# Reading a nanobody interface against a PqqD family protein

The target is a PqqD family protein from an Alphaproteobacteria bacterium, and the sequence used may be one domain of it. The binder is a 124-residue nanobody (VHH). Residues are numbered sequentially along each chain, not by an antibody scheme.

Target sequence: MALLRRNPDMTVTTLEDGTFVVDPSTQAIFYLDTLAGGVWTALAEPMSAADLEALLLDAFPDRPRDTIIADLTALLRSMTERGLLLTSSD

Starting nanobody: QVQLQESGGGLVQAGGSLRLSCTVSGRTSSISTVGWFRQAAGKGREFVAAMILRNGSAYHTDSVKGRFTISKDSAKNTMYLQMNSLKPEDTAVYYCAHSDGGMIATSAEDYDNWGQGTQVTVSS

Modelled complex:
Amino acid sequence: MALLRRNPDMTVTTLEDGTFVVDPSTQAIFYLDTLAGGVWTALAEPMSAADLEALLLDAFPDRPRDTIIADLTALLRSMTERGLLLTSSD
Amino acid sequence: QVQLQESGGGLVQAGGSLRLSCTVSGRTSSISTVGWFRQAAGKGREFVAAMILRNGSAYHTDSVKGRFTISKDSAKNTMYLQMNSLKPEDTAVYYCAHSDGGMIATSAEDYDNWGQGTQVTVSS
């Protein structure tokens, strides 16, 4: 099962209005909202996408499961495609 | 698939106000980001402000903080850029842009869909 982890090359700054991640190799800047910031925080240690999904489903048992899964799936894809997250086999 | 249409540009004196609108049609999601860029004559497209549609989280570039406010209506199909205390250096073609990703990127190349632009001219 592949694990997701933070890209260690990213520079992170937390300000009053949110978290910013900067890729120093491209100078790309990404503002992370509460959901993306929460995913970033949870990945202080590597986790599978399934473990992240289970974490969110357990935290929000009264919310529609399909909505949680769709939002997280899209976010993880975006963060990985843009280099904020890395995948590894473990 | 996502189409964007800007309106509300025009000529205004320095110190004045304008409100730009961006109508978004087509398939969007809760993690869609809609933002505003501007392009002055002879320059590249510069990030102005953007909002994530799910929760209204917004970010404004430093040069417009306190003067410009991005917002959305309750229908979620129209985004606005309220521009107050306009300066001649705000003169540009303003573009609305869309991306899916749940994050606000400040680089134009991270946005997938663009409107045609609306001219804002601020006279001294």

The site on the target combines strand residues (Phe20 and Ala28 through Leu32), the loop residue Asp33 and a helical surface running from Asp71 to Arg82. All three binding loops of the nanobody, CDR1, CDR2 and CDR3, reach it.

Every structure and every effect of a sequence change described here is computed, not measured. Each mutant is built from the incumbent, the best design so far, and compared with it. Edited residues always belong to the binder.

## 1. I104D

Ile104 in CDR3 lies against target Tyr31, and their backbones are hydrogen-bonded. The edit is predicted to be very harmful, and the starting design stays. The mutant cannot be placed reliably on the target. A likely reason is that a short, charged side chain makes a poor cover for an aromatic ring.

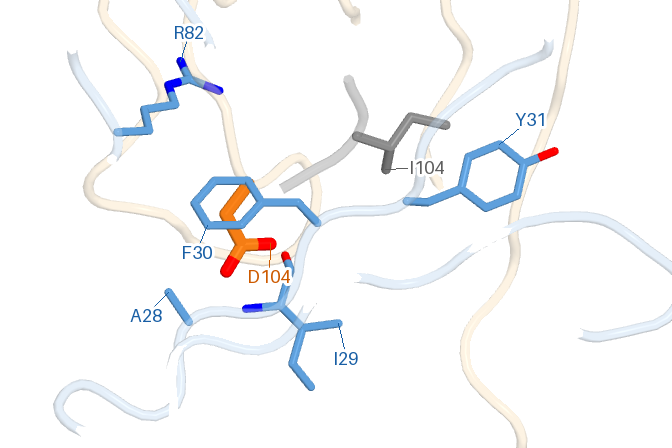
I104D, laid onto the earlier design's pose near target Phe30 and Tyr31, with the old side chain gray, the new one orange and target residues blue. Each close-up shows one of several predicted models, with close polar atoms joined by dashes; the discussion ignores those that don't recur across predictions.

## 2. I31V/S32Y/R54Y/S57A

Ile31 rests on target Ala74, and Arg54 forms a salt bridge with target Asp33. Ser57 grazes target Tyr31 and Asp33, while Ser32 has no steady partner. Predicted affinity is lower, so the edits are dropped. The modelled binding mode is too uncertain to interpret, and no single edit can be blamed.

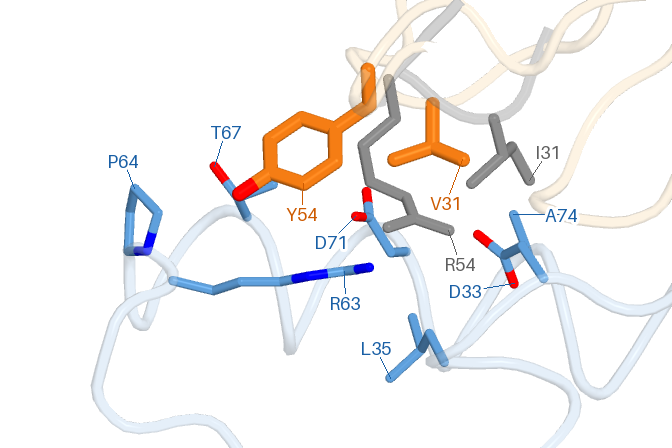
R54Y and I31V near target Asp33, Leu35, Asp71 and Ala74.

## 3. R54S

This edit replaces only Arg54, the CDR2 salt-bridge partner of target Asp33. It is predicted to be harmless but brings no gain, and the incumbent stands. Ser54 makes no lasting contact. The bridge appears dispensable here, perhaps because an exposed ion pair gains little over contact with water.

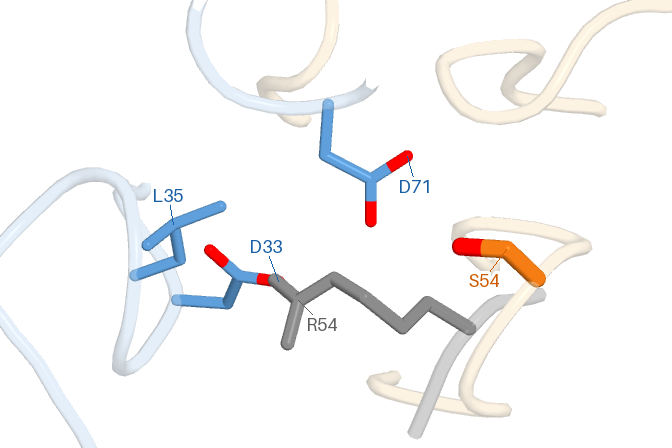
R54S beside target Asp33, Leu35 and Asp71.

## 4. M103F

Met103 in CDR3 sits in a hydrophobic pocket formed by target Phe30, Leu32, Met79 and Leu84. The predicted effect is strongly positive, and this mutant becomes the incumbent. Phe103 keeps Phe30, Met79 and Leu84 and adds target Ser78 and Arg82, although the Leu32 contact and a hydrogen bond from binder Ser99 to Arg82 disappear. A broad, rigid ring probably fills this space between strand and helix better than a flexible chain.

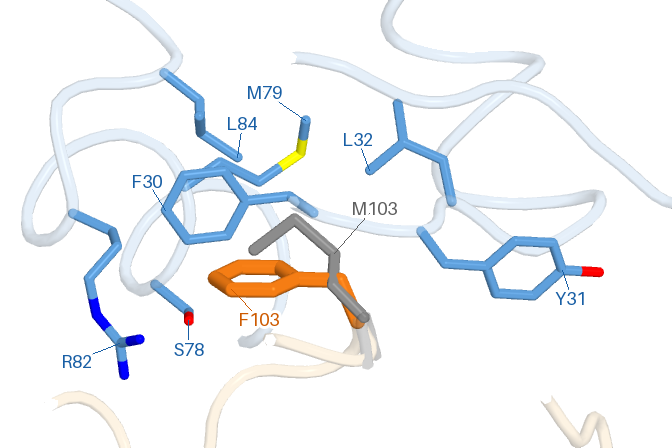
M103F among target Phe30, Leu32, Met79, Arg82 and Leu84.

## 5. G101N

Gly101 hydrogen-bonds through its backbone to target Ser78. The edit is computed to be favorable and is carried forward. Asn101 makes the same bond, and binder Phe103 now also reaches target Leu32. With no new contact from the asparagine side chain, the benefit may come from a less flexible loop that seats the ring better.

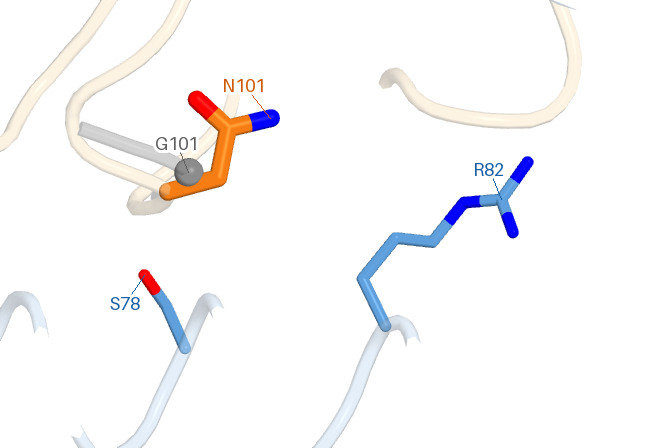
G101N next to target Ser78 and Arg82.

## 6. F103L

Phe103 now touches target Phe30, Leu32, Ser78, Met79, Arg82 and Leu84. With leucine, the design is expected to be a much weaker binder, so phenylalanine stays. Leu103 reaches only target Phe30, Leu75 and Met79. Elsewhere, binder Arg54 and Thr106 lose their packing against target Leu35 and Ile29 respectively, and binder Asp62 nears the like-charged target Asp17. Hydrophobicity alone seems insufficient: the pocket also selects for size and shape.

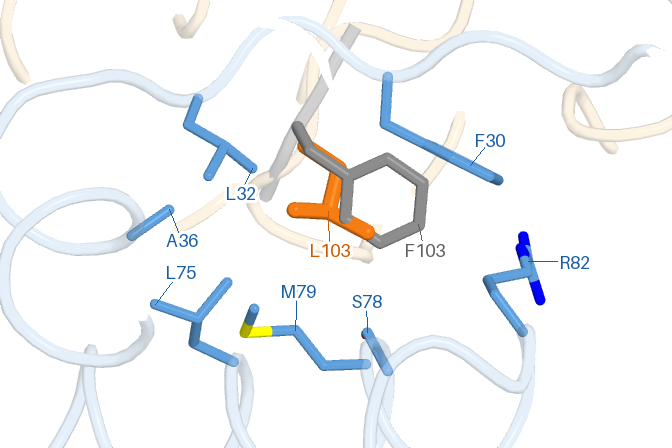
F103L among target Phe30, Leu32, Leu75 and Met79.

## 7. N101G/F103M/A105G/D110E

Asn101, bonded to target Ser78, and the pocket residue Phe103 revert to their starting identities. Ala105 touches target Phe30, and Asp110 forms a salt bridge with target Arg82. Predicted affinity is much lower, and the incumbent is unchanged. Glu110 preserves the bridge, but Met103 misses Ser78 and Arg82, Gly105 only skims the strand, and binder Thr106 loses a hydrogen bond to target Ile29. Undoing both earlier gains may explain much of the decline, though the other edits could contribute.

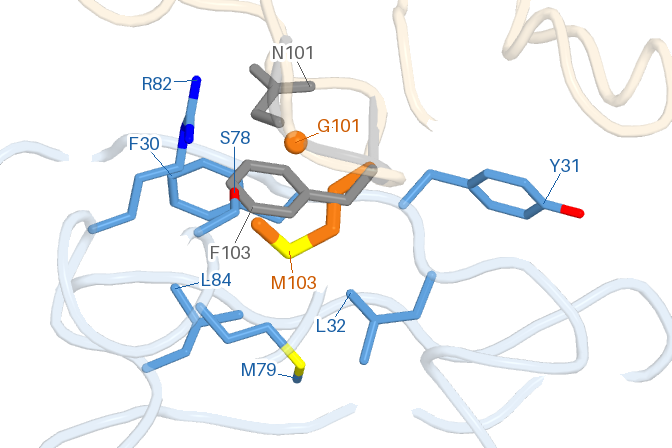
F103M and N101G near target Phe30, Ser78, Met79 and Arg82.

## 8. T106V

Thr106 rests on target Ile29 and hydrogen-bonds to its backbone through both main chain and side chain. The edit is computed to be unfavorable and is not kept. Val106 retains the packing and the main-chain bond, while binder Arg54 loses touch with target Leu35. Because valine is nearly the same shape as threonine, the missing hydroxyl bond is the likely cause.

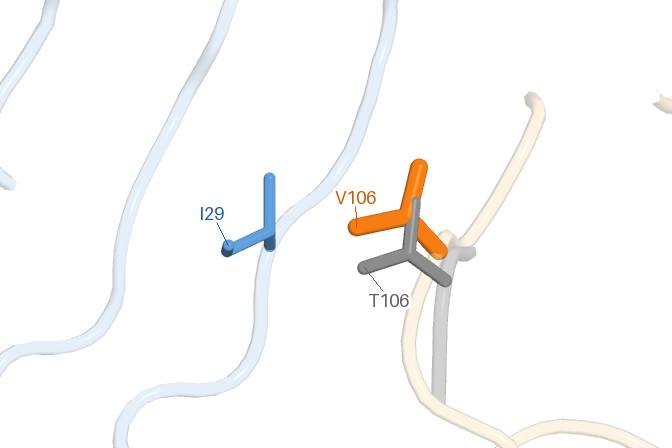
T106V beside target Ile29.

## 9. I52V

Ile52 in CDR2 leans on target Asp33. The predicted effect is negative, so isoleucine remains. Valine, shorter by a carbon, makes only glancing contact with Asp33, which suggests that reach matters here.

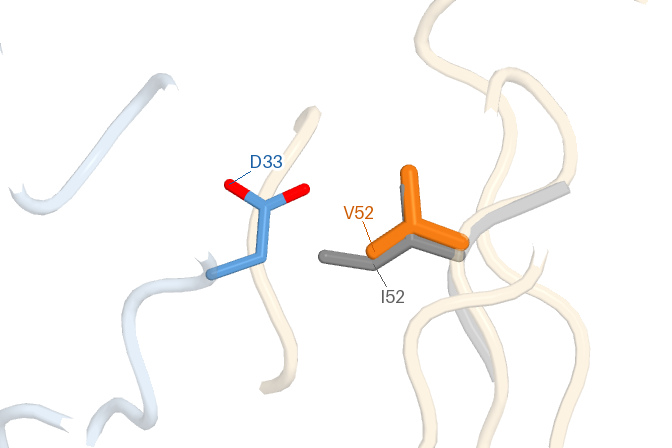
I52V beside target Asp33.

## 10. R54Y

In the incumbent, Arg54 pairs with target Asp33 and lies against target Leu35. This edit is predicted to be harmful and is set aside. Tyr54 hydrogen-bonds to Asp33 but loses both the salt bridge and the Leu35 contact. Since serine was tolerated in the starting design, lost charge is an incomplete explanation; the stiff, bulky ring may fit poorly.

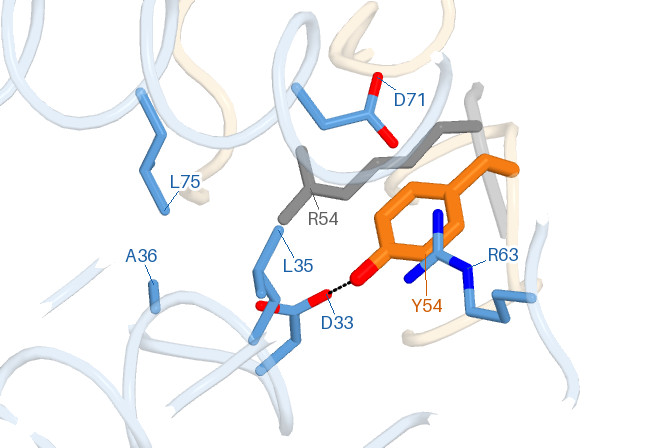
R54Y near target Asp33, Leu35 and Asp71.

## 11. S30D/I31P/F103I/A105I

In CDR1, Ser30 hydrogen-bonds to target Asp71 and Ile31 touches target Ala74. In CDR3, Phe103 fills the pocket and Ala105 meets target Phe30. The combination is computed to be highly unfavorable and is discarded. Asp30 loses the bond to Asp71, and Ile103 misses target Leu32, Arg82 and Leu84. Pro31 and Ile105 keep their partners, but binder Ile52 and Arg54 let go of target Asp33. Repulsion between the aspartates and an underfilled pocket are both plausible causes.

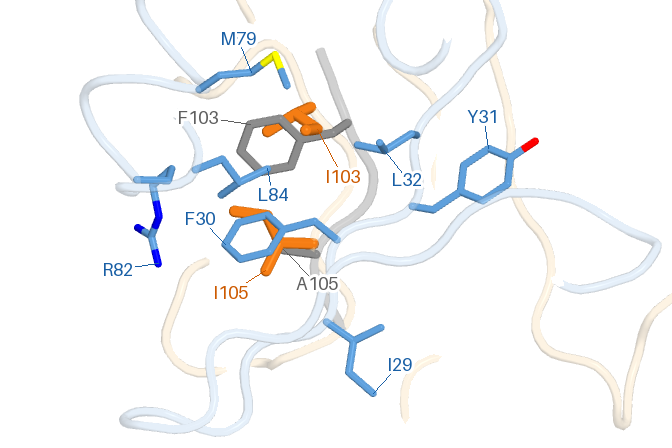
F103I and A105I near target Phe30, Met79, Arg82 and Leu84.

## 12. S57A/N101G/F103L/S107A

Ser57 and Ser107 brush target Asp33 and Ala28 respectively, Asn101 bonds to target Ser78, and Phe103 occupies the pocket. The mutant is expected to be a far weaker binder, and the incumbent holds. Gly101 loses the bond, and Leu103 touches only target Leu75, Ser78 and Met79, all on the helix. The result agrees with F103L alone, although it does not separate the edits.

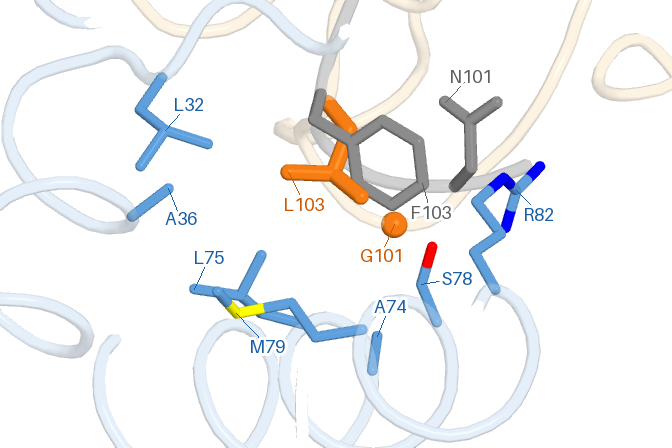
F103L and N101G near target Leu75, Ser78 and Met79.

## 13. A58Y

Ala58 in CDR2 has only marginal contact with target Tyr31. Predicted affinity is about the same, and alanine is retained. Tyr58 is just as marginal, so its ring probably points away from the interface.

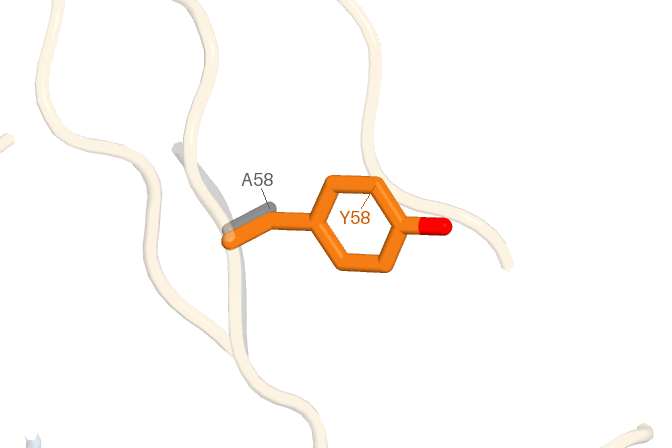
A58Y, with no target residue close enough to be drawn.

## 14. S30L

Ser30 makes the CDR1 hydrogen bond to target Asp71. The predicted effect is strongly negative, so serine stays. Leu30 settles against target Ala70 instead, and binder Arg54 loses its contact with target Leu35. Nonpolar packing seems a poor substitute for a small hydrogen-bond donor beside a carboxylate.

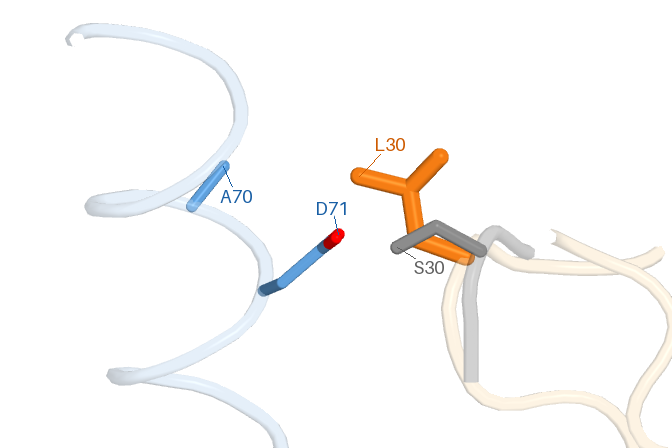
S30L near target Ala70 and Asp71.

## 15. I104R

Ile104 covers target Tyr31 and pairs with it backbone to backbone. Predicted affinity is far lower, and the edit is rejected. Arg104 nevertheless keeps both interactions and adds hydrogen bonds to the backbone of target Tyr31 and Leu32. Binder Tyr59 also gains a bond to Tyr31, while binder Thr106 loses its side-chain bond to target Ile29. These contacts do not readily explain so large a drop. Taken with I104D, the result suggests that partly burying either charge here is costly.

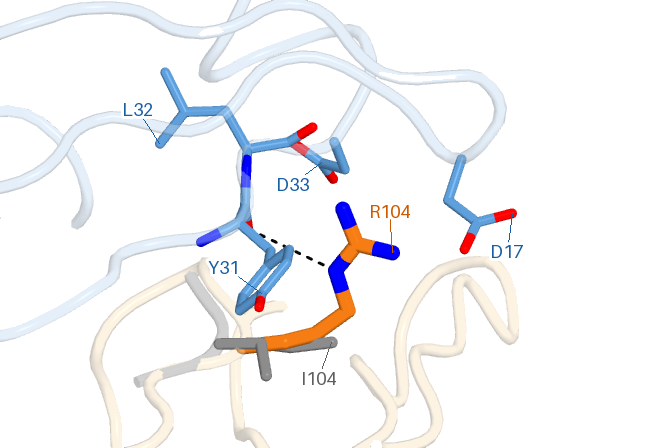
I104R near target Asp17, Tyr31, Leu32 and Asp33.

## 16. I52Y/N55K/F103N/I104M

Ile52 rests on target Asp33 and Asn55 hydrogen-bonds to it, while Phe103 holds the pocket and Ile104 covers target Tyr31. Together the edits are predicted to be severely harmful, and none is kept. No trustworthy arrangement of the complex emerges. Putting a polar asparagine in the hydrophobic pocket is one suspect, but its effect is not isolated.

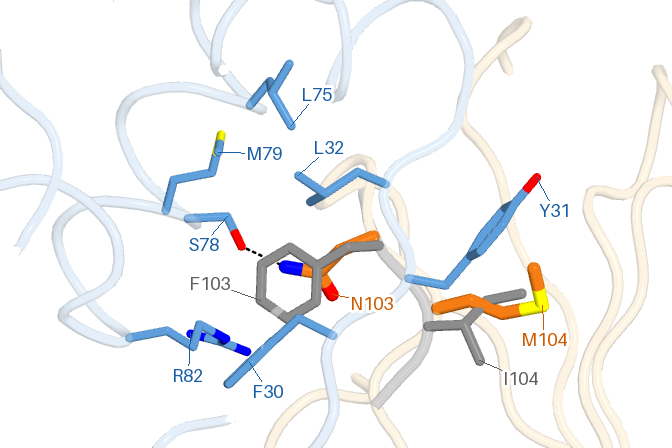
F103N and I104M near target Phe30, Tyr31, Leu32 and Met79.

## 17. N101L/A105S/S107L/D112G

Asn101 bonds through its backbone to target Ser78, Ala105 touches target Phe30, Ser107 grazes target Ala28, and Asp112 has no steady partner. This mutant is expected to be a stronger binder and becomes the incumbent. Leu101 and Ser105 preserve the existing contacts, Gly112 remains uninvolved, and Leu107 now sits firmly against Ala28. That added nonpolar contact could account for the gain, but the credit belongs to the set.

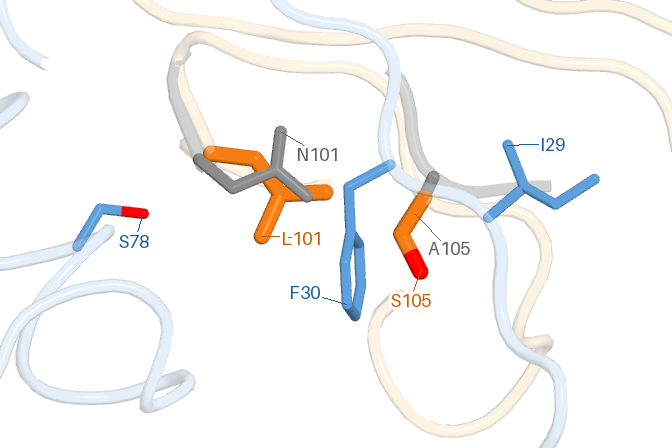
N101L and A105S near target Ile29, Phe30 and Ser78.

## 18. I31K/I52S/R54I/F103W

Ile31 touches target Ala74, Ile52 and Arg54 engage target Asp33, Arg54 also meets target Leu35, and Phe103 fills the pocket. The outcome is computed to be very unfavorable, leaving the incumbent in place. Trp103 keeps the pocket contacts and adds target Leu75, but Lys31 only skims Ala74, and Ser52 and Ile54 disengage. Hydrogen bonds from binder Ser30 to target Asp71 and from binder Leu101 to target Ser78 also vanish. The larger ring may push the partners apart, or the other edits may be responsible.

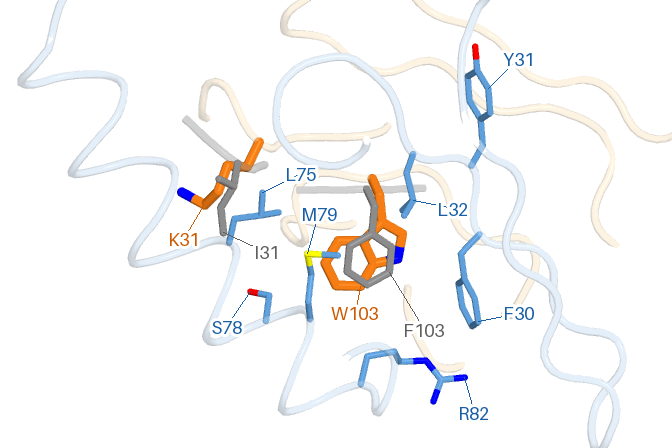
F103W and I31K, with target Phe30, Leu32, Leu75 and Met79.

## 19. A58V

Ala58 still sits at the fringe of target Tyr31. The predicted effect is neutral, and the incumbent is retained. Val58 makes the same faint contact, again suggesting that this side chain contributes little.

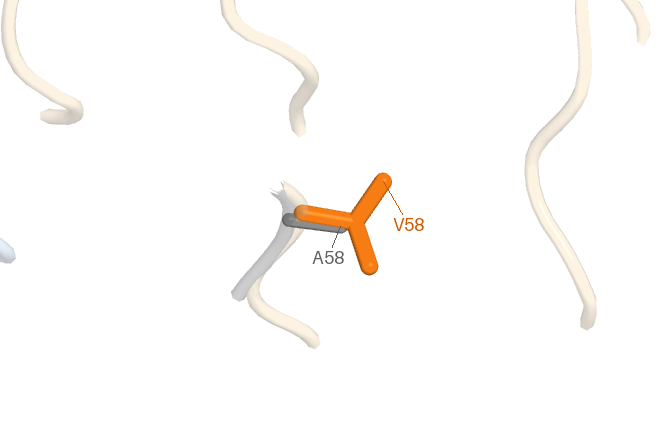
A58V, with no target residue near enough to be shown.

## What this target wants from a binder

The best design overall is mutant 17, which differs from the start by G101L/M103F/A105S/S107L/D112G, all in CDR3. Its interface is modelled with confidence, and its predicted affinity is far higher than that of the starting design.

Final nanobody: QVQLQESGGGLVQAGGSLRLSCTVSGRTSSISTVGWFRQAAGKGREFVAAMILRNGSAYHTDSVKGRFTISKDSAKNTMYLQMNSLKPEDTAVYYCAHSDLGFISTLAEDYGNWGQGTQVTVSS

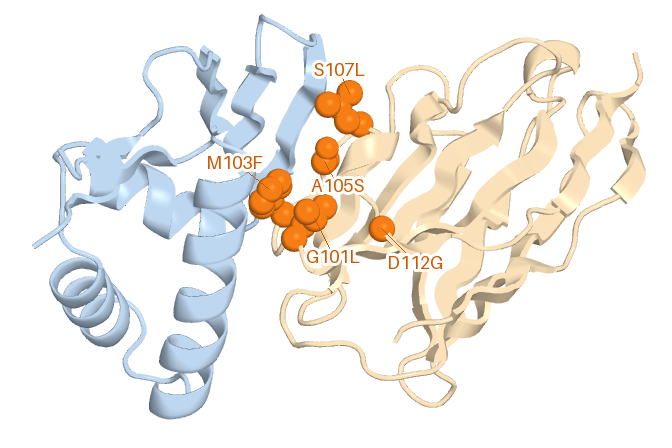
The whole final complex, with the target pale blue, the binder pale orange and side chains that differ from the start as orange spheres.

The predictions favor a CDR3 that pairs with the target's strand while filling the neighboring pocket. Binder position 103 prefers phenylalanine to methionine or leucine; tryptophan remains unresolved because it was never tried alone. Position 104 favors a nonpolar side chain over target Tyr31, and position 106 favors threonine, whose hydroxyl reaches the backbone of target Ile29. At 101, asparagine is preferred to glycine. Leucines at 101 and 107 are supported only as part of a group.

Around this core, the predictions favor serine at binder position 30, facing target Asp71, and isoleucine at 52, against target Asp33. Position 58 is permissive, and 54 can give up its salt bridge, at least in the starting design. They argue against smaller aliphatic side chains at 103, either charge at 104, leucine at 30, tyrosine at 54, and valine at 52 or 106.